# Designing a minibinder against NADPH-dependent 7-cyano-7-deazaguanine reductase

The surface covered by the binder on this *Aeromonas salmonicida* enzyme, NADPH-dependent 7-cyano-7-deazaguanine reductase, centers on the end of a helix, where exposed leucines sit among charged side chains. A loop from early in the target chain borders one side, and a polar patch of strands borders the other. The 90-residue minibinder lays its own strands and loops across this area.

Target sequence: MSKQEKYAGASALQGLSLGQQSAYISQYSPALLQPVPRSLNRDDLGLTGELPFQGCDVWTLYELSWLNARGKPMVAVGEVSVPAVSANLIESKSFKLYLNSFNQTRCDSLEAVQAMLVKDLSACAGSEVSVTLFPLAQAPHHIAALPGECIDEQDIEVDCYEFDANLLQGAAGNDEVEETLHSHLLKSNCLVTSQPDWGSVVIHYRGPRLDREKLLRYLISFRQHNEFHEQCIERIFTDLKLLCHPSQLTVYARYTRRGGLDINPFRSDWELPPTNLRLIRQ

Starting binder sequence: MVKYRVEVFFYDKEDKRQKVVFYLYVSERASLETRKRKLLKKIKRNTREFDQLQKLSLRNVRLFYIKKHNTWLAEIRRGKLIVNAYLKPQ

The two are predicted to dock like this:
């Protein structure tokens, strides 16, 4: 049974609009939110109970709007942080539909909208979610670069585009380092829509030096892999931890925007998430 | 009983990465607490020359089973000391 067939048959996903036309609902409707149990992928990885990482999924909301008490449209940019320990992740298409339901809804203030988002998203995730809304004049205005050294310029021949954790066999070298590496070549497919999910990934670690060619081949092998963004990053974390034995590991991705949202999963066994940033492809 | 090959990694006082290998027998039905207790005892017995590891306690131990890799991962932290152990069935 393929992973896509497993998820398509799961009762937790039967309410999703897979392949269906969705009506535009512009009046406040929190019932549009669809939770996805994190256990679906974590059971596949064998992660039960305590997790070997901590972290969050940070969403940036670019298309948030409502009506003020006098009916004038208002807009804002938002940041939403969902703890990695939440029972559910928030399905991204349903999140967009839920946000659209504010578009013709009268709300008393930006603070009232923020409170509604905290309540509804926390109920969906099964954990307390943090929300920060910015009026446009106060929103972050700059494009940043990822930290560390980019590994994408290696002159390698690649013929494997199907996920294979064994590409990391032997990637741990003999010398001890602490370094930050990044790649812009992470691409997989959305489990729900089968559309490409383009991302950049940061690996910050202390341990035996990683063979950068093997690491890049491993990251490229995701190109035809179907998985939720959050689960993809947990898989990368788990594979690196178990095959390369770093003493400290962070895996952090920044995905391109879809439907006015981007998602940025952060998983680490030693550090807290950084301040949110925006890359040129977001 | 299952026989595990255990690889333990840590940084010594000179900040050099050390590797210690030993075998551990644990019942398949053993509780998480029993697994932690047996592991920590064996780590201490196999690292007697490293005083900093002798002060570790059960509250320092987190133990995870990673089914995809058929491996138990232990993370043991006390102050600046970080000890990782990988338990793979034989």
């Amino acid at each position: 049974m393929s992973k896509q067939e497993k998820y398509a048959g799961a009762s937790a996903l039967q309410g999703l609009s897979l392949g269906q036309q969705s009506a535009y609902i512009s009046q406040y409707s929190p019932a549009l939110l669809q939770p996805v149990p994190r256990s679906l992928n974590r059971d596949d990885l064998g992660l039960t109970g305590e997790l070997p990482f901590q972290g969050c999924d940070v969403w940036t909301l670019y298309e948030l709007s409502w009506l003020n008490a006098r009916g004038k449209p208002m807009v804002a940019v938002g940041e939403v942080s969902v703890p990695a320990v939440s029972a559910n992740l928030i399905e991204s298409k349903s999140f967009k539909l839920y946000l659209n339901s504010f578009n013709q809804t009268r709300c008393d203030s930006l603070e009232a909208v923020q409170a509604m988002l905290v309540k509804d998203l926390s109920a969906c995730a099964g954990s307390e979610v943090s929300v920060t809304l910015f009026p446009l004049a106060q929103a972050p205005h700059h494009i940043a670069a990822l930290p560390g050294e980019c590994i994408d310029e290696q002159d390698i021949e690649v013929d494997c585009y199907e996920f294979d954790a064994n590409l990391l066999q032997g990637a741990a070298g003999n010398d001890e380092v602490e370094e930050t590496l990044h790649s812009h070549l992470l691409k997989s497919n959305c489990l729900v829509t089968s559309q490409p999910d383009w991302g950049s990934v940061v690996i910050h670690y202390r341990g035996p030096r990683l063979d950068r060619e093997k690491l890049l081949r491993y990251l490229i092998s995701f190109r035809q892999h179907n998985e939720f963004h959050e689960q993809c990053i947990e898989r990368i974390f788990t594979d690196l931890k178990l095959l390369c034995h770093p003493s400290q590991l962070t895996v952090y991705a920044r995905y391109t925007r879809r439907g006015g949202l981007d998602i940025n999963p952060f998983r680490s066994d030693w550090e807290l998430p950084p301040t949110n940033l925006r890359l040129i492809r977001q | 009983m299952v026989k595990y090959r255990v690889e333990v990694f840590f940084y010594d006082k000179e900040d050099k990465r050390q590797k210690v290998v030993f075998y551990l027998y644990v019942s398949e039905r053993a509780s998480l607490e029993t697994r932690k207790r047996k592991l920590l005892k064996k780590i201490k017995r196999n690292t007697r020359e490293f005083d900093q590891l002798q002060k570790l306690s059960l509250r320092n131990v987190r133990l995870f089973y990673i089914k995809k890799h058929n491996t138990w991962l232990a993370e043991i932290r006390r102050g600046k000391l970080i000890v990782n152990a990988y338990l793979k069935p034989q």

All structures and affinity changes described here are computed predictions, not measurements. In each round, a script mutates the working design, meaning the best binder so far, and the variant is compared with that design.

## The target's strand patch

Round 1 makes Asp15Ile in the binder's second strand, where the aspartate forms a salt bridge with target Arg206. Predicted affinity decreases sharply, and the mutation is dropped. The variant has no reliable placement on the target, so its contacts cannot be read. Isoleucine offers no negative charge to the arginine, which suggests that the salt bridge is an important anchor.

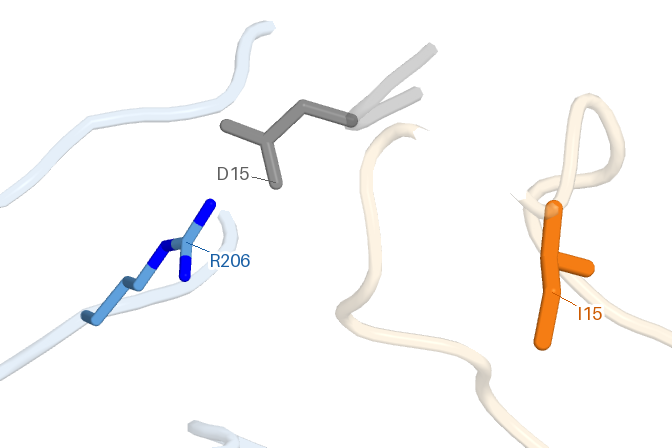
Asp15Ile is overlaid on the working design's pose beside target Arg206, with the old side chain in gray, the new one in orange and the target in blue. The close-ups each come from a single predicted structure, whose polar contacts are dashed; some don't hold up in repeat predictions, and the text doesn't count them.

## The central helix and its borders

Round 2 combines Tyr65Thr, His69Glu and Arg77Asn. Binder Tyr65, in the third strand, grazes target Gly46 and Leu47. The binder's loop residue His69 hydrogen bonds to Asp239 and rests against Leu242 and Leu243 on the target helix, while its fourth-strand Arg77 hydrogen bonds to the backbone of target Asp269. The result is a large decrease in predicted affinity, and none of the mutations is kept.

Thr65 gains hydrogen bonds to target Gly46 and Thr48, but Glu69 makes no lasting contact and Asn77 only brushes target Asp269. The salt bridge to target Glu50 also passes from binder Arg62 to Lys36. Repulsion between the new glutamate and target Asp239 is a plausible cause, although this round cannot separate the mutations.

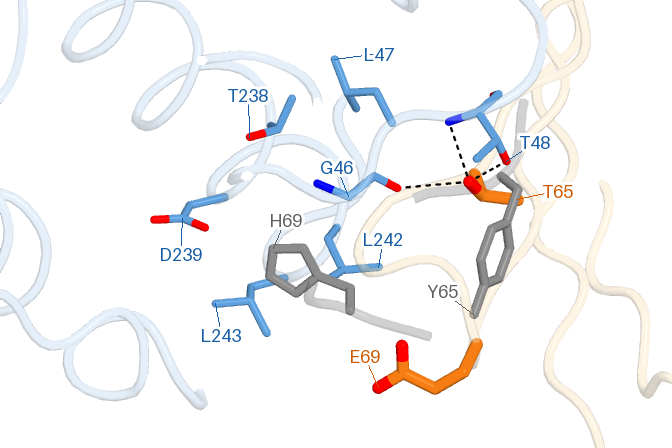
Tyr65Thr and His69Glu are shown with target Gly46, Leu47, Thr48, Asp239, Leu242 and Leu243.

Round 3 pairs Glu7Gln with Tyr65Arg. Both original residues are marginal to the interface: binder Glu7, in the first strand, just reaches target His245, and Tyr65 skims target Gly46 and Leu47. Predicted affinity decreases, so the starting sequence remains the working design.

The replacements stay equally marginal. Elsewhere, binder Tyr86 and Lys88 gain hydrogen bonds, but binder His69 loses its hold on target Asp239 and binder Lys68 leaves target Leu45. The cost may therefore be indirect, arising from a less favorable seating of that binder loop.

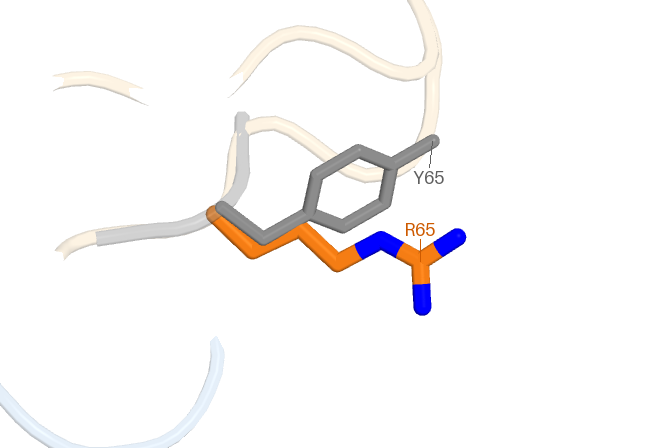
Tyr65Arg is shown with no target residue near enough to be drawn.

Round 4 introduces Ile82Asn in the binder's fifth strand, where isoleucine lies against target Gln248. Predicted affinity increases, and this variant becomes the working design.

Asn82 hydrogen bonds to the backbone of target Ser247. Nearby, binder Asn84 gains a hydrogen bond to target Lys241, while binder Lys68 loses its packing against target Leu45. A small amide seems to suit this polar edge, and part of the benefit may come through its neighbor.

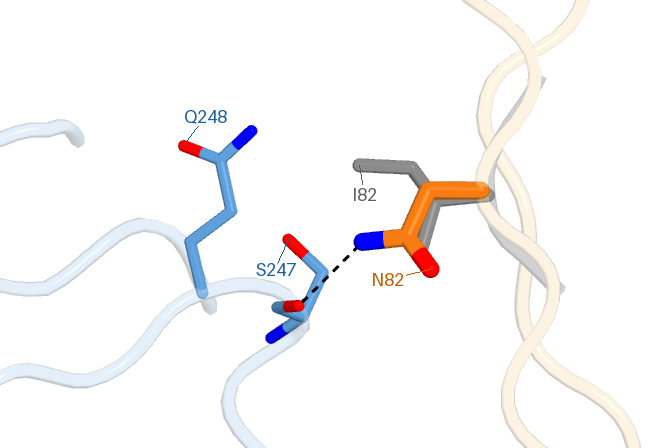
Ile82Asn appears beside target Ser247 and Gln248.

Round 5 tests His69Ile, replacing the binder histidine that bonds to target Asp239 and covers Leu242 and Leu243. Predicted affinity falls steeply, and the histidine stays. No dependable bound arrangement emerges for the variant. Isoleucine could in principle pack with leucines, but it has neither a flat ring nor a side-chain hydrogen bond donor, so hydrophobicity alone appears insufficient here.

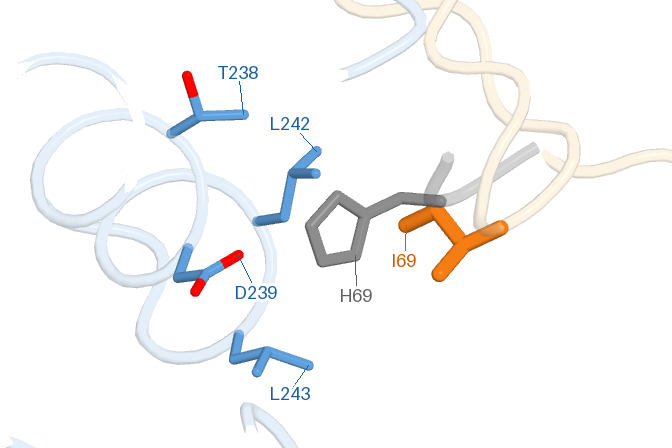
His69Ile is shown with target Thr238, Asp239, Leu242 and Leu243.

## Around target His245 and the adjoining strands

Round 6 changes the binder's first strand with Phe9Gln and Tyr11Trp. Phe9 sits against target His245, while Tyr11 hydrogen bonds to target Glu176 and packs against Arg206 and Ser247. Together the mutations greatly decrease predicted affinity and are discarded.

The variant's position on the target is uncertain. Glutamine removes an aromatic face, and tryptophan exchanges the tyrosine hydroxyl for a bulkier ring system. Either change could spoil the fit.

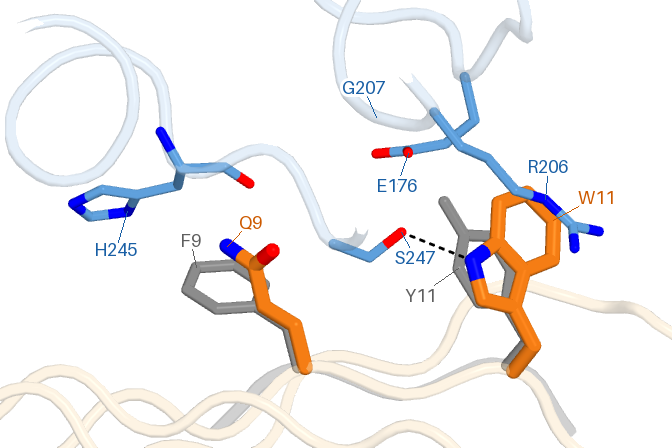
Phe9Gln and Tyr11Trp are drawn with target Glu176, Arg206, His245 and Ser247.

Round 7 brings together Phe9Leu, Asp15Asn and Glu75Ala. Binder Phe9 contacts target His245, binder Asp15 pairs with target Arg206, and binder Glu75, in the fourth strand, lies near the like charge of target Asp269. Predicted affinity decreases sharply, leaving the working design unchanged.

There is no trustworthy pose to inspect. Alanine should relieve a repulsion, but any such benefit is apparently outweighed. Losing the charge at binder position 15 would be consistent with round 1, though losing the phenyl ring may also contribute.

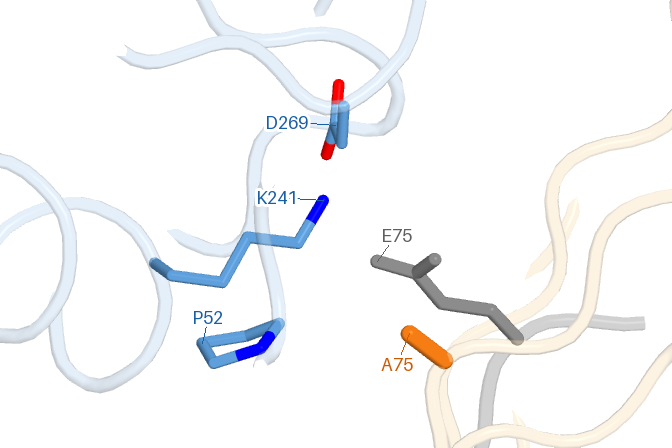
Glu75Ala is shown among target Pro52, Lys241 and Asp269.

Round 8 applies Phe9Tyr, Lys41Arg and Asn82Glu. Phe9 leans on target His245, Lys41 in the binder's first helix has no regular target partner, and Asn82 bonds to the backbone of target Ser247. The combination decreases predicted affinity and is set aside.

Tyr9 keeps the packing and adds a hydrogen bond to target His245, and Arg41 remains out of contact. Glu82 bonds to and packs against target Gln248, while the bond from binder Asn84 to target Lys241 disappears. Undoing the arrangement gained in round 4 may explain the decrease. New hydrogen bonds evidently do not guarantee a better prediction.

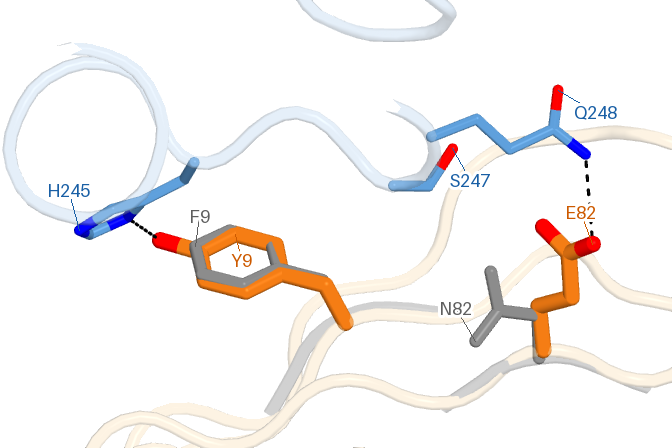
Asn82Glu and Phe9Tyr appear with target His245, Ser247 and Gln248.

## The leucines of the central helix

Round 9 makes Phe50Tyr and His69Tyr, both in binder loops. Phe50 has no persistent contact with the target, whereas His69 engages target Asp239, Leu242 and Leu243. Predicted affinity increases, and both mutations join the working design.

Tyr69 preserves the hydrogen bond and the packing, while Tyr50 stays off the interface. Binder Lys68 gains a salt bridge to target Asp239, and binder Arg62 adds packing against target Glu50. Position 69 is the likelier contributor, though it is not tested alone. Tyrosine and histidine both combine a ring with a hydrogen bond donor, a pairing that glutamate and isoleucine lack.

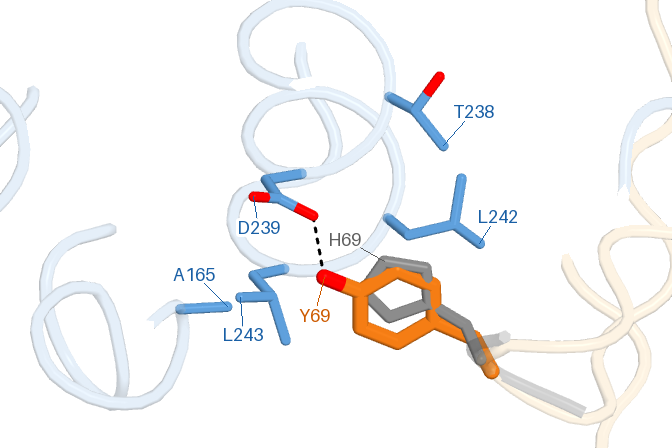
His69Tyr is shown with target Ala165, Thr238, Asp239, Leu242 and Leu243.

Round 10 consists of Glu7Asp and Ile66Leu. Binder Glu7 lightly contacts target His245, and Ile66, in the binder's third strand, nestles against target Leu47 and Leu242. A large decrease in predicted affinity follows, and neither mutation is retained.

The variant cannot be placed with confidence, so contacts do not explain why such conservative changes cost so much. One possibility is that isoleucine's branching near the backbone suits both the strand and the space between the target leucines.

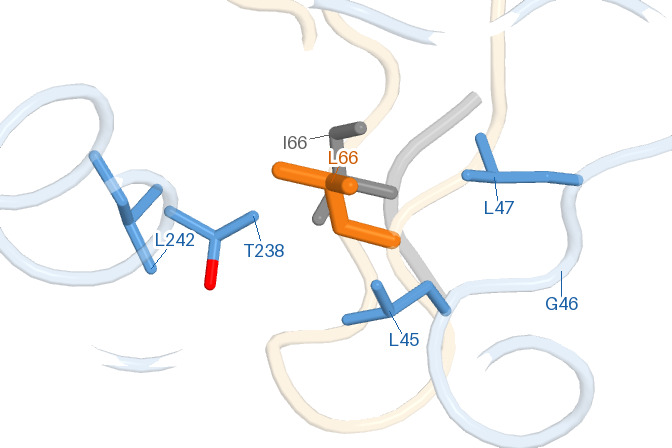
Ile66Leu is drawn with target Leu45, Gly46, Leu47, Thr238 and Leu242.

## Acidic residues at the rim

Round 11 replaces two binder arginines through Arg17Ile and Arg77Glu. Arg17, in the second strand, forms a salt bridge with target Glu176, lies against Pro208, and hydrogen bonds to the target's Ser247 and His245 backbone. In the current model, Arg77 has a salt bridge and a backbone hydrogen bond with target Asp269 and touches target Trp270. Predicted affinity drops far below that of the working design, which keeps both arginines.

Neither replacement holds a contact, and the binder shifts on the target, costing binder Phe9, Arg62 and Tyr69 interactions as well. The arginines probably help align the binder with the acidic rim, but their separate contributions are unresolved.

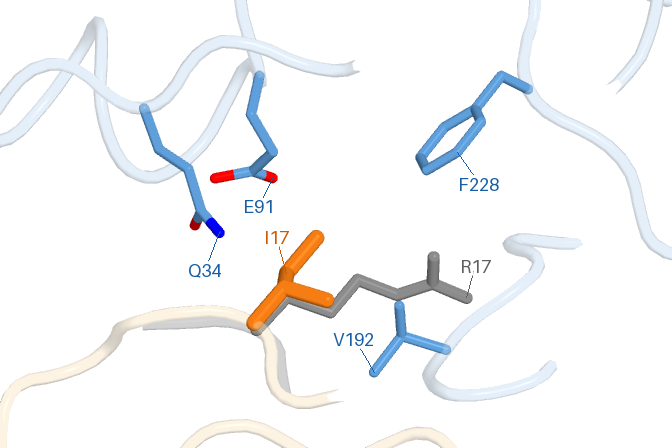
Arg17Ile is shown with the earlier binder overlaid on the variant's pose, near target Gln34, Glu91, Val192 and Phe228.

## Between the central helix and the target's Gly46 loop

Round 12 tries Ile66His at the binder position that meets target Leu47 and Leu242. Predicted affinity decreases, and isoleucine is retained.

His66 still reaches target Leu242 but no longer packs against Leu47. A new salt bridge between binder Glu75 and target Lys241 does not make up the difference. The flat, polar ring likely fills this hydrophobic spot less well than isoleucine does.

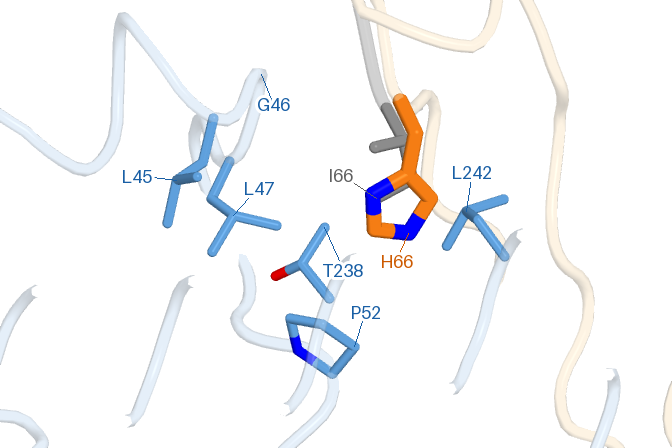
Ile66His appears among target Leu45, Leu47, Pro52, Thr238 and Leu242.

Round 13 couples Tyr11Lys with Lys68His. Binder Tyr11 bonds to target Glu176 and lies along Arg206 and Ser247, while binder Lys68 pairs with target Asp239 but also sits near the positive target Arg235. Predicted affinity decreases by a wide margin, and the pair is rejected.

The modelled complex is too uncertain to supply new contacts. Lysine at binder position 11 removes a ring and could put positive charge beside target Arg206, a plausible liability. The histidine's own effect remains unknown.

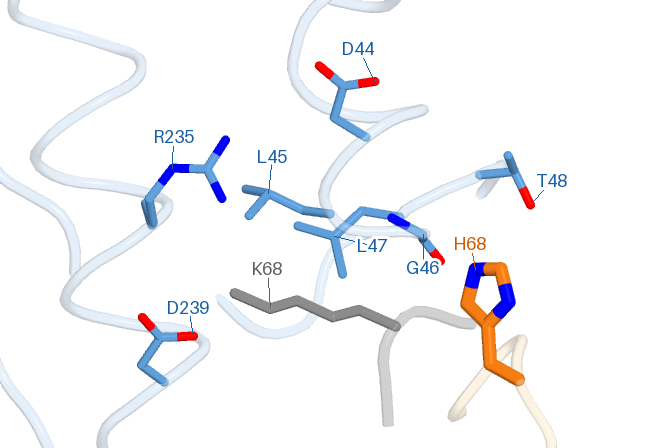
Lys68His is overlaid on the working design's pose near target Asp44, Leu45, Arg235 and Asp239.

Round 14 combines Arg29Lys, Lys68Asn and Asn82Ile. The binder's loop residue Arg29 has no steady partner, Lys68 lies near target Arg235 and Asp239, and Asn82 bonds to the backbone of target Ser247. Predicted affinity increases, and all three mutations carry forward.

Asn68 hydrogen bonds to the backbone of target Asp44 and Leu45, and Ile82 resumes its original packing against target Gln248. Lys29 remains out of contact, and binder Arg62 loses its packing against target Glu50. Since asparagine outperforms isoleucine at position 82 in round 4, the reversion is not an obvious source of the gain. A neutral residue at 68 that bonds to backbone and avoids repelling target Arg235 is a likelier explanation, though an unproven one.

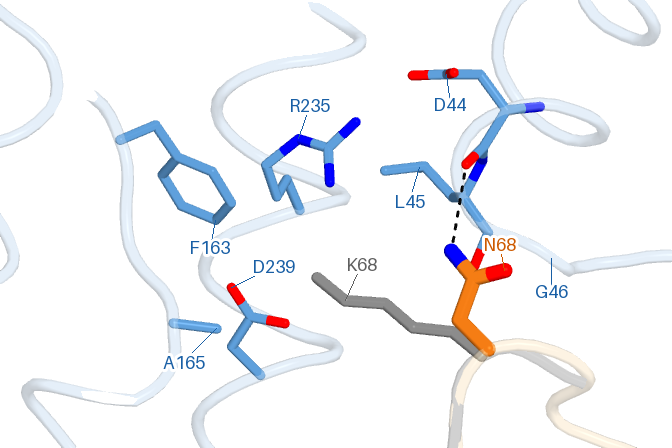
Lys68Asn is shown with target Asp44, Leu45, Gly46, Arg235 and Asp239.

## The two flanks of the site

Round 15 makes Tyr11Leu and Leu63Lys. Binder Tyr11 contacts target Glu176, Arg206 and Ser247, whereas Leu63, in the binder's third strand, only grazes target Glu50. The pair causes a steep decrease in predicted affinity and is not adopted.

No convincing bound pose is found. Every variant lacking Tyr11 fares badly, which suggests that its ring and hydroxyl matter. Each also carries another mutation, however, and here the lysine could disturb the binder's own packing.

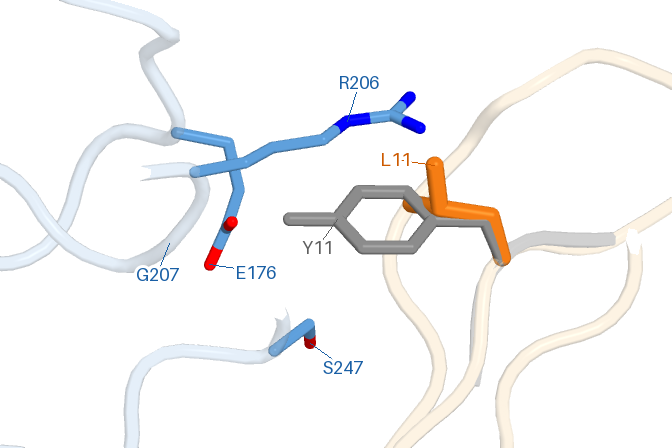
Tyr11Leu is overlaid on the working design's pose beside target Glu176, Arg206, Gly207 and Ser247.

Round 16 tests Asn68Ser, where the binder's asparagine bonds to the backbone of target Asp44 and Leu45. Predicted affinity is essentially unchanged, and the working design keeps asparagine. Ser68 retains the bond to target Leu45, suggesting that a small, neutral donor is enough and that the bond to target Asp44 is dispensable.

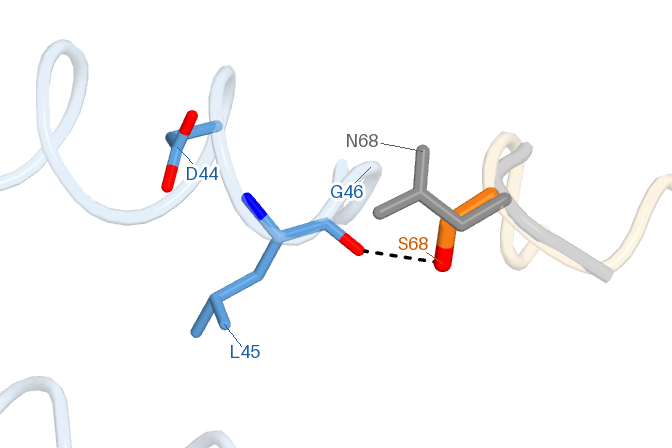
Asn68Ser appears next to target Asp44, Leu45 and Gly46.

Round 17 introduces Asp15Glu at the binder's salt bridge with target Arg206. Predicted affinity holds about level, so aspartate stays. Glu15 forms the same bridge despite its extra methylene group. Alongside the isoleucine and asparagine variants, this suggests that charge matters more here than exact length.

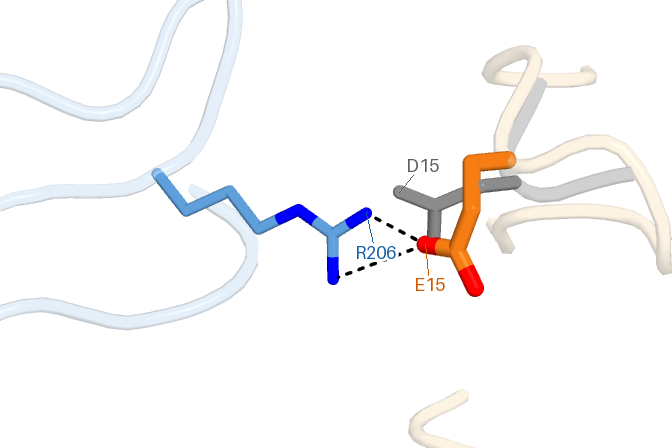
Asp15Glu is shown beside target Arg206.

## What this target wants from a binder

The best design overall is the one from round 14, with a confidently modelled interface and a large increase in predicted affinity over the start. It carries Arg29Lys, Phe50Tyr, Lys68Asn and His69Tyr, with position 82 back at isoleucine.

Final binder sequence: MVKYRVEVFFYDKEDKRQKVVFYLYVSEKASLETRKRKLLKKIKRNTREYDQLQKLSLRNVRLFYIKNYNTWLAEIRRGKLIVNAYLKPQ

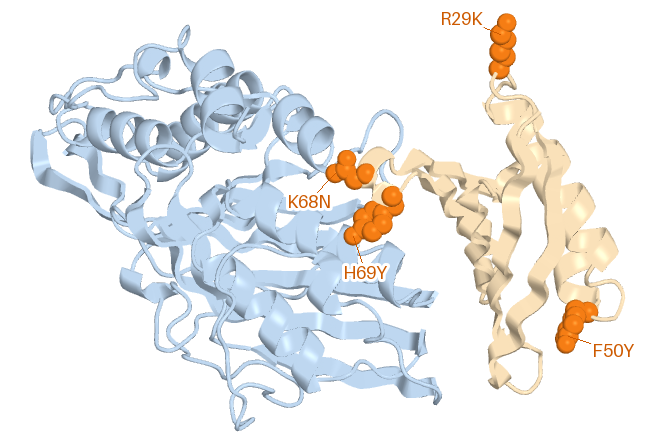
The whole final complex shows the target in pale blue and the binder in pale orange, with side chains that differ from the start as orange spheres.

At the central helix, the predictions favor a ring with a hydrogen bond donor at binder position 69, able to meet target Asp239 while covering Leu242 and Leu243. They favor isoleucine at binder position 66, against target Leu47 and Leu242, and a small neutral donor such as asparagine or serine at binder position 68.

On the strand patch, they favor an acid of either length at binder position 15, opposite target Arg206. Evidence from combined mutations also supports keeping binder Phe9 against target His245, binder Tyr11 and Arg17 at target Glu176, and binder Arg77 at target Asp269. Binder position 82 accommodates asparagine or isoleucine, with asparagine ahead in the only direct comparison. Binder Arg62, Phe64, Lys67, Thr71, Leu73 and Tyr86 also line the interface, but their preferences are untested.

The predictions disfavor removing the charge at binder position 15, putting an aliphatic or probably an acidic side chain at 69, and placing a polar ring at 66. Variants that add polar contacts while giving up the hold on target Asp239 or the neighboring leucines also have lower predicted affinity.